The starting design is an antibody Fv that sits across helices and adjoining loops of its target, a helix-turn-helix type 11 domain-containing protein from a marine sediment metagenome. All structures and binding outcomes described here are computed predictions, not measurements.

Target: MVTAVGSPVIAVLADLPHILGVGRENAMTGATLAARFGHRSDRAVRLAIRQLIDEGLPVASETTAPAGFFIANTQEEVDTYAKALRARLIEDAKRRRDFLRAAKQVKHPGQLPLI

Starting design: VH: DVQLQESGPSLVKPSQTLSLTCSVTGDSIDNYYWSWIRKFPGNRLEYMGFVYDEDGAEYNPSLKSRISITRDTSKNQYYLDLNSVTTEDTATYYCANGNLFYWGQGTLVTVSA VL: DIVLTQSPATLSVTPGNSVSLSCRASQSVRPFLHWYQQKSHESPRLLIKYASRLASGIPSRFSGSGSGTDFTLSINSVETEDFGMYFCQQNGSDIQTFGGGTKLEIK

Here is the predicted structure of the unmutated complex.
């Protein structure tokens, strides 16, 4: 009986730095990358990409064709993706603010029926 | 580790269906693609196709009219059916994972009267 | 279909010498080109993945290079256990294909 710890994320993490295209023009979708590993979904690819960024590999992404993930290798590519990430942070902060504003309709806890 | 093992008849008569089973151990087959490959007596390798879902398979166009690759996740097996065989289908048949990094040992199937 | 053309068909070498085997693709496969060794009565054994990355457990005398359409497998100081068939394989498209193989034999 084999009980080896052959996590699919570990195998993808080992190979993915050698597969990812360098530069915006060589982007590959998560689905395409997953198919090259023989995986039905891109879950392991996405987890491996998050880990690669944590380890210092500048993996960026783009939604317009050619869409997907690539290794950024120019300052312009770095700045473009960093700006996109910052825009997402700003939208999340606005959503949090708007949620808290809407939640002010909730009465003081001491005045609400306890359940 | 993942291990693959082919099984099935070693002799099939012309016009019959060649049917092989690949048994997979070490991981569930559900989340991956699974392939069949064959090697002819002249050392030519041919990729036959793969399965990834009960209704999902892709086939080499040269075989598409007579090949079927299916799977059974409850048995952790996948299968090859090749219809209407001729002596030209005599080959060693291999199962392998989707990216061909892991192979079974292979099984020789001879098609003769 | 992407056609992989291997050359030469047969390569005779004296052990200790170095060799290079060629694989040419009919269109770009990017890094999705892999090399296998197959000895008589054995399954293919992965040697090189993604054109140049040595597979686990493979001796460092094996190396790969190339990108796009032209790829090379090199064996430095060939050993007697290296004789056999060598295949290239691509999975840069959904329909994977193999080269015709190179037989490495003792001179």
């Amino acid at each position: 009986m084999v009980t080896a710890v052959g996590s699919p994320v570990i195998a993808v993490l080992a190979d993915l730095p050698h597969i990812l295209g360098v530069g915006r023009e060589n982007a590959m979708t998560g689905a395409t990358l997953a198919a090259r590993f023989g995986h039905r979904s891109d879950r392991a690819v996405r987890l491996a990409i998050r880990q690669l960024i944590d380890e210092g590999l500048p993996v960026a992404s783009e939604t317009t064709a050619p869409a997907g993930f690539f290794i950024a290798n120019t300052q312009e590519e770095v700045d473009t993706y960093a700006k996109a990430l910052r825009a997402r942070l700003i939208e999340d902060a606005k959503r949090r603010r708007d949620f808290l504003r809407a939640a002010k309709q909730v009465k003081h806890p001491g005045q609400l029926p306890l359940i | 580790d993942v291990q693959l093992q082919e099984s099935g008849p070693s002799l099939v008569k012309p016009s019959q269906t060649l049917s092989l089973t690949c048994s997979v151990t070490g991981d569930s087959i559900d989340n991956y693609y699974w392939s069949w490959i064959r090697k002819f007596p002249g050392n030519r390798l041919e990729y036959m196709g793969f399965v990834y879902d009960e209704d999902g398979a892709e086939y080499n166009p040269s075989l598409k009219s007579r090949i079927s690759i299916t799977r059974d996740t409850s048995k952790n097996q996948y299968y090859l059916d090749l219809n209407s065989v001729t002596t030209e289908d005599t080959a060693t048949y291999y199962c392998a994972n989707g990216n061909l990094f892991y192979w079974g040992q292979g099984t020789l199937v001879t098609v003769s009267a | 279909d992407i056609v992989l053309t291997q050359s030469p068909a047969t390569l005779s070498v004296t052990p200790g010498n170095s060799v290079s085997l060629s694989c040419r693709a009919s269109q770009s496969v990017r890094p999705f080109l892999h090399w296998y060794q197959q000895k008589s009565h054995e399954s293919p054994r992965l040697l090189i993945k993604y054109a140049s990355r040595l597979a686990s457990g493979i001796p460092s005398r094996f190396s790969g290079s190339g990108s796009g359409t032209d790829f090379t497998l090199s064996i430095n100081s060939v050993e007697t256990e290296d004789f056999g068939m060598y295949f290239c394989q691509q999975n840069g498209s959904d329909i994977q294909t193999f080269g015709g193989g190179t037989k490495l034999e003792i001179k």

Numbering runs sequentially along each chain. Binder residues are labelled heavy or light, and all others belong to the target.

The heavy chain holds the target loop from G38 to R40: heavy D30 and heavy D53 form salt bridges with R40, heavy Y32 rests on H39, and heavy Y33 lies along the loop. The light chain covers D15, H18, I19, M28 and R36, with light K49 and light R53 pairing with the acidic D15.

## Design 1: light G92->L

With light G92->L installed, the binder is predicted to be inferior to the starting design, which remains the baseline. This CDR-L3 position hydrogen-bonds to R36 through its backbone with either residue. The contacts do not explain the loss, although a hydrophobic side chain may be poorly suited to the surroundings of an arginine.

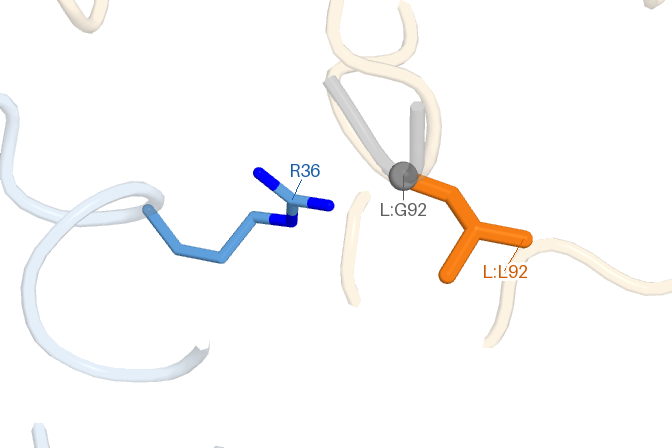
Light G92->L beside R36, with the old side chain in gray, the new one in orange and the target in blue. Only one of the repeated predictions is pictured each time, with dashes for its possible hydrogen bonds; a bond that most other predictions lack is treated as absent in the text.

## Design 2: light F32->D

The light F32->D variant is predicted to associate far less readily than the baseline. The phenylalanine, in CDR-L1, lies against I19, M28 and R36, whereas the variant cannot be placed reliably on the target. Aspartate could in principle pair with R36, but exchanging a large ring for a charge beside two hydrophobic residues probably costs much more.

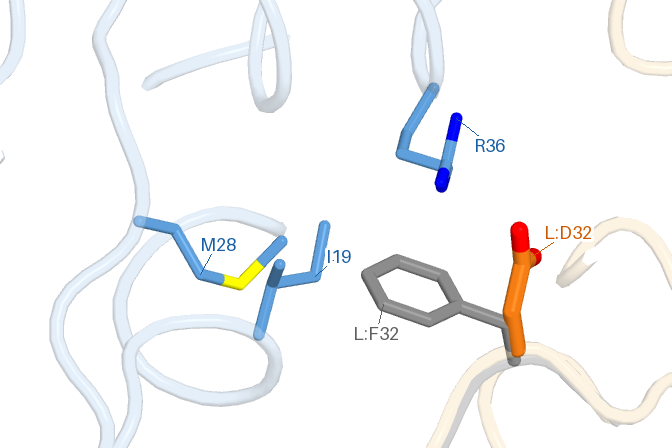
Light F32->D, laid onto the earlier design's pose, with I19, M28 and R36.

## Design 3: light R30->G, R53->I and G92->Y

This design combines light R30->G, light R53->I and light G92->Y; modelled binding drops sharply, and no dependable pose emerges. Light R30 only grazes M28, but light R53 forms a salt bridge with D15 and hydrogen-bonds to H18 and the A14 backbone. Isoleucine can supply none of these polar interactions, a plausible cause that cannot be separated from the other mutations.

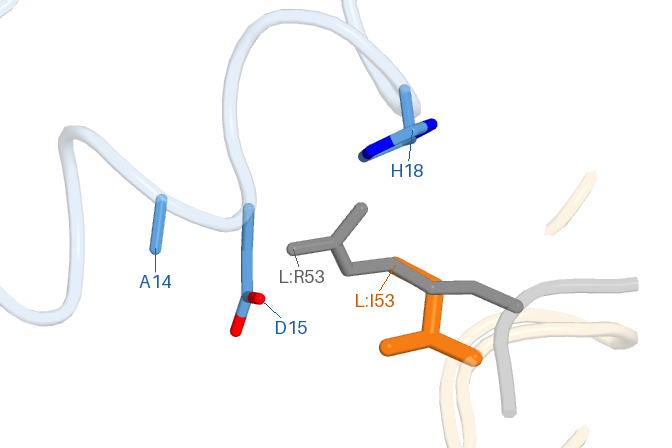
Light R53->I with A14, D15 and H18.

## Design 4: light G92->N

For the light G92->N variant, we expect stronger binding than the baseline's, and the mutation is carried forward. The backbone hydrogen bond to R36 persists, while heavy Y33 loses its contact with A35, so the contacts offer no clear reason for the gain. The contrast with leucine suggests that a small polar side chain suits this position better than a hydrophobic one.

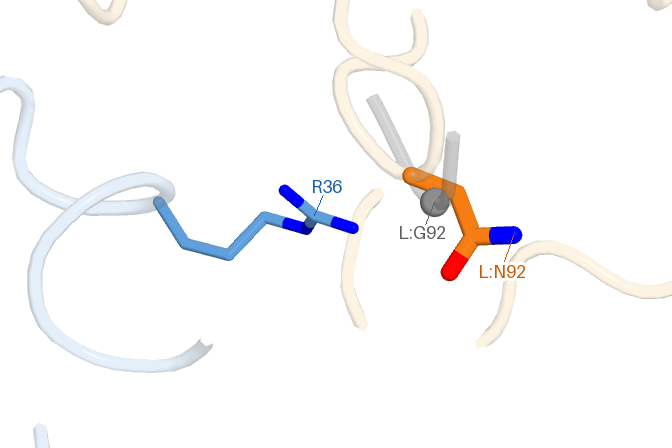
Light G92->N beside R36.

## Design 5: heavy Y102->H

Relative to the new baseline, heavy Y102->H leaves predicted affinity about level and is not adopted. The tyrosine, in CDR-H3, leans on M1 at the target's amino terminus, while histidine makes no lasting contact. Chain ends are often mobile, which may be why this contact appears dispensable.

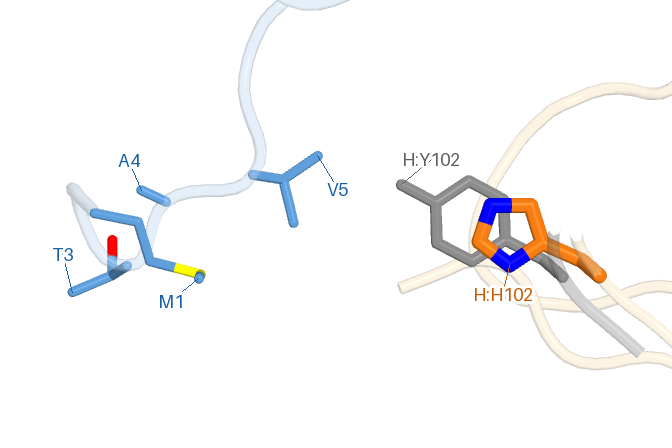
Heavy Y102->H with M1, T3, A4 and V5.

## Design 6: heavy D55->G, light R30->K and N92->Y

When introduced together, heavy D55->G, light R30->K and light N92->Y are predicted to impair binding severely, leaving the binder's placement uncertain. Of the original residues, only light N92 has a steady contact, its backbone bond to R36. Tyrosine at this position also features in design 3, so its bulk is a reasonable suspect, though neither design isolates it.

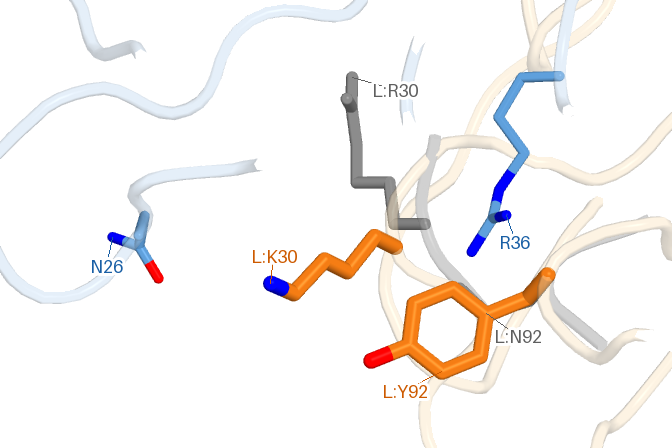
Light N92->Y and light R30->K with N26 and R36.

## Design 7: heavy D53->E, G98->S and Y102->E

With heavy D53->E, heavy G98->S and heavy Y102->E in place, the Fv is expected to prove a far inferior binder. Heavy E53 retains the salt bridge with R40, and heavy S98 brushes A35 as well as G38. Heavy E102 gives up the M1 contact, and a salt bridge that light D94 makes with R36 in the baseline disappears. Since design 5 tolerates losing M1, the cause more likely lies in the added charge or a subtle shift in fit.

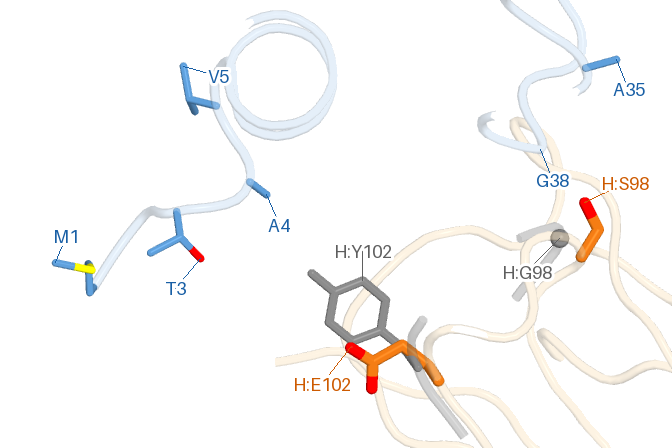
Heavy Y102->E and heavy G98->S with target residues including M1, A35 and G38.

## Design 8: heavy Y32->I and Y102->F, light S93->P

The variant bearing heavy Y32->I, heavy Y102->F and light S93->P is computed to associate much less readily than the baseline, and its pose is unresolved. It lacks the ring that heavy Y32 sets against H39, though it keeps a ring at the position that meets M1. Light S93 hardly reaches R36, but proline could distort the neighbouring backbone that bonds to it. The individual contributions remain unknown.

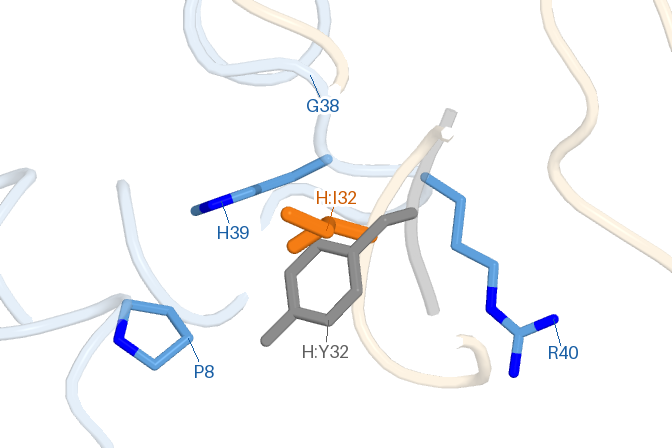
Heavy Y32->I with P8, G38, H39 and R40.

## Design 9: light R53->E

Light R53->E is tried alone; predicted binding falls steeply. In the baseline, this CDR-L2 arginine pairs with D15 and both rests on and hydrogen-bonds to H18. The glutamate variant has no convincing bound arrangement, most likely because reversing the charge turns attraction to D15 into repulsion.

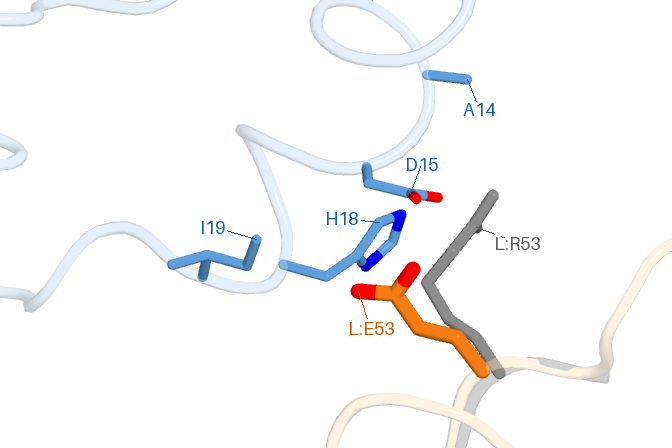
Light R53->E, laid onto the earlier design's pose, with A14, D15, H18 and I19.

## Design 10: heavy Y33->R

For heavy Y33->R, we expect binding to be stronger than the baseline's, and this variant becomes the baseline. The CDR-H1 arginine preserves the backbone-to-backbone hydrogen bond and packing with G38, but trades contact with H39 and R40 for A35. Nearby, heavy N99 gains a hydrogen bond to the F37 backbone. No new salt bridge appears, so the benefit may come from better seating of the heavy-chain loops.

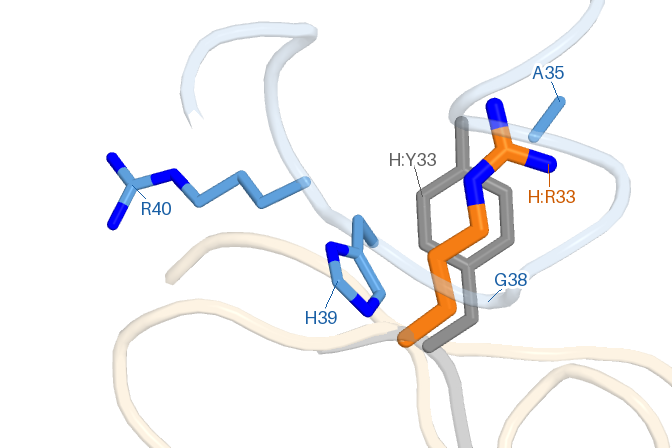
Heavy Y33->R with A35, G38, H39 and R40.

## Design 11: heavy D30->E and R33->M, light P31->N

Against that baseline, heavy D30->E, heavy R33->M and light P31->N greatly lower predicted affinity. Heavy E30 keeps its backbone bond to R40 but loses the salt bridge. Heavy M33 retains the arginine's contacts and adds H39, while light N31 exchanges packing against I19 for a hydrogen bond to the H18 backbone. Heavy N99 also loses its bond to F37. The losses apparently outweigh the additions, although no single mutation can be blamed.

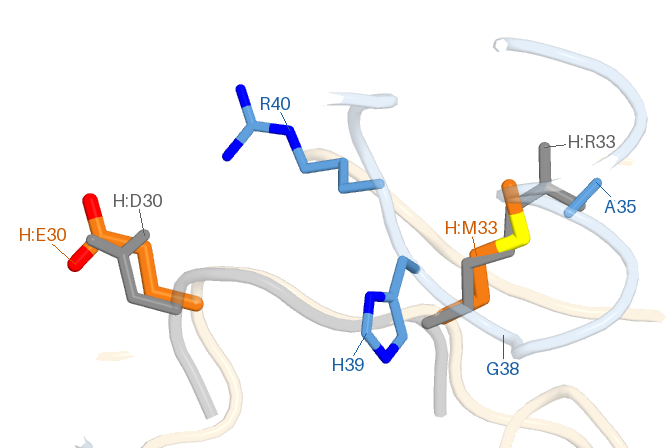
Heavy R33->M and heavy D30->E with A35, G38, H39 and R40.

## Design 12: heavy D55->G

When introduced alone, heavy D55->G has essentially no effect on predicted binding, and the baseline stands. Neither residue at this CDR-H2 position engages the target consistently. This suggests that the loss in design 6 stems from its light-chain mutations.

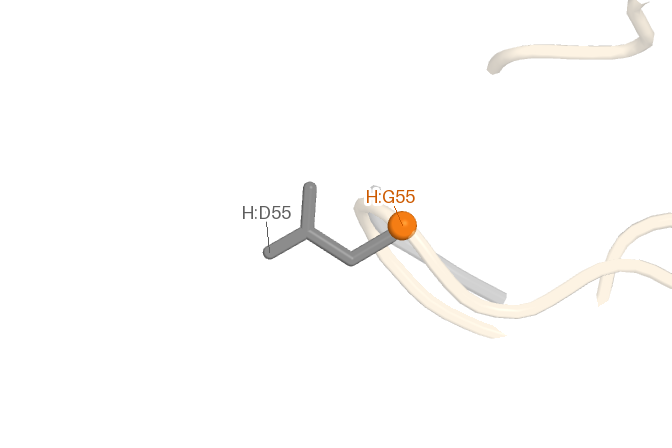
Heavy D55->G, with no target residue near enough to be drawn.

## Design 13: heavy N99->E

With heavy N99->E installed, the binder is predicted to be inferior to the baseline. Glutamate still lies against F37, but the hydrogen bond from CDR-H3 to that residue's backbone is gone. An asparagine amide can donate to a backbone carbonyl and a charged carboxylate cannot, which plausibly explains the difference.

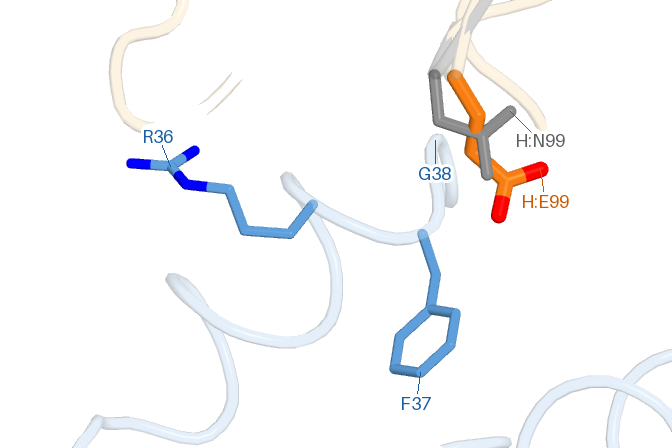
Heavy N99->E with R36, F37 and G38.

## Design 14: light K49->R, Y50->F and S52->K

The variant with light K49->R, light Y50->F and light S52->K is predicted to associate more readily than the baseline, and all three mutations are kept. Light R49, in the framework, maintains the packing and salt bridge with D15. In CDR-L2, light F50 still covers D15 and I19, now reaches F37, and bonds to H18 through its backbone. Light K52 settles against H18, where serine has no stable contact. Fuller coverage of this helical surface probably helps, but the credit belongs to the set.

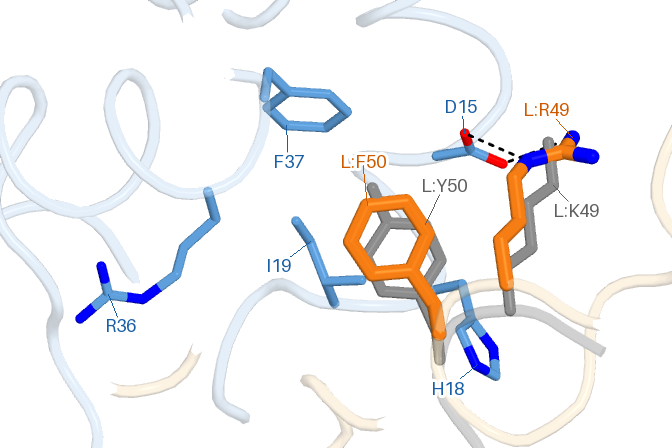
Light Y50->F and light K49->R with D15, H18, I19, R36 and F37.

## Design 15: light R30->S, F32->M and N91->F

Light R30->S, light F32->M and light N91->F are tried together; modelled binding drops far below the baseline, with no trustworthy pose. In the current baseline, light R30 lies against N26 and M28 and bonds to the N26 backbone, light F32 covers I19, M28 and R36, and light N91 hydrogen-bonds with R36. The mutations remove a long side chain, a ring and an amide, any of which could matter.

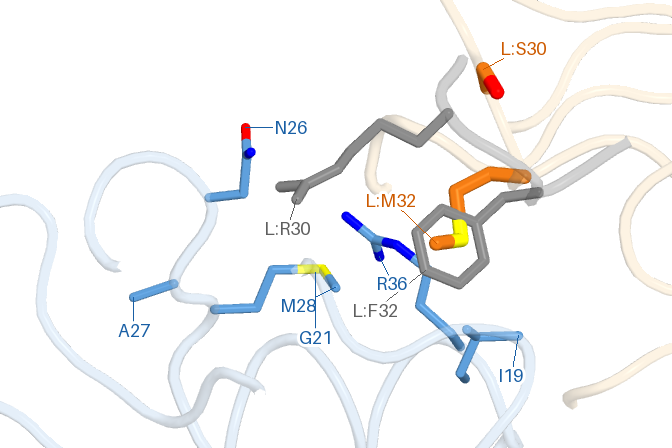
Light F32->M and light R30->S, laid onto the earlier design's pose, with target residues including I19, N26, M28 and R36.

## The resulting interface

Design 14 is the best overall and is predicted to bind far better than the starting design. It carries heavy Y33->R, light K49->R, light Y50->F, light S52->K and light G92->N.

Final design: VH: DVQLQESGPSLVKPSQTLSLTCSVTGDSIDNYRWSWIRKFPGNRLEYMGFVYDEDGAEYNPSLKSRISITRDTSKNQYYLDLNSVTTEDTATYYCANGNLFYWGQGTLVTVSA VL: DIVLTQSPATLSVTPGNSVSLSCRASQSVRPFLHWYQQKSHESPRLLIRFAKRLASGIPSRFSGSGSGTDFTLSINSVETEDFGMYFCQQNNSDIQTFGGGTKLEIK

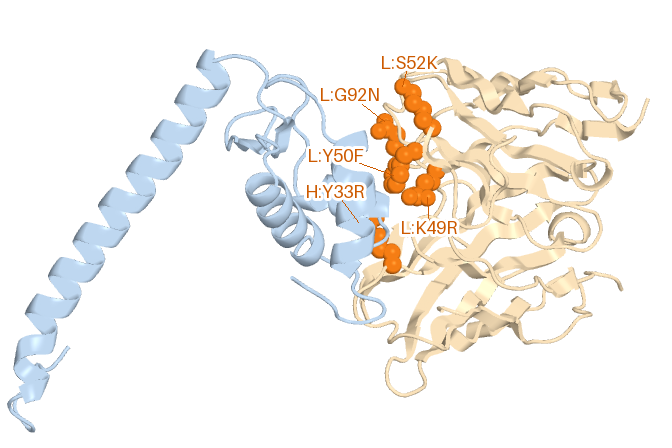
The whole final complex, with the target in pale blue, the binder in pale orange and side chains that differ from the start as orange spheres.

On the light chain, the predictions favor positive charge facing D15, supplied by light R49 and light R53, with light K52 alongside H18. They favor aromatic rings over I19, M28 and F37, from light F32 and light F50, and compact polar residues beside R36, as in light N91 and light N92.

On the heavy chain, the favored arrangement sets heavy D30 and heavy D53 against R40 and the ring of heavy Y32 against H39, though these positions are varied only in combination. Single mutations support the long side chain of heavy R33 by A35 and G38, and a hydrogen-bond donor, heavy N99, at the F37 backbone. Heavy D55 and heavy Y102 each tolerate the one substitution tested alone.

The predictions argue against acidic replacements for light F32, light R53 or heavy N99, and against leucine, and possibly other bulky residues, in place of light N92.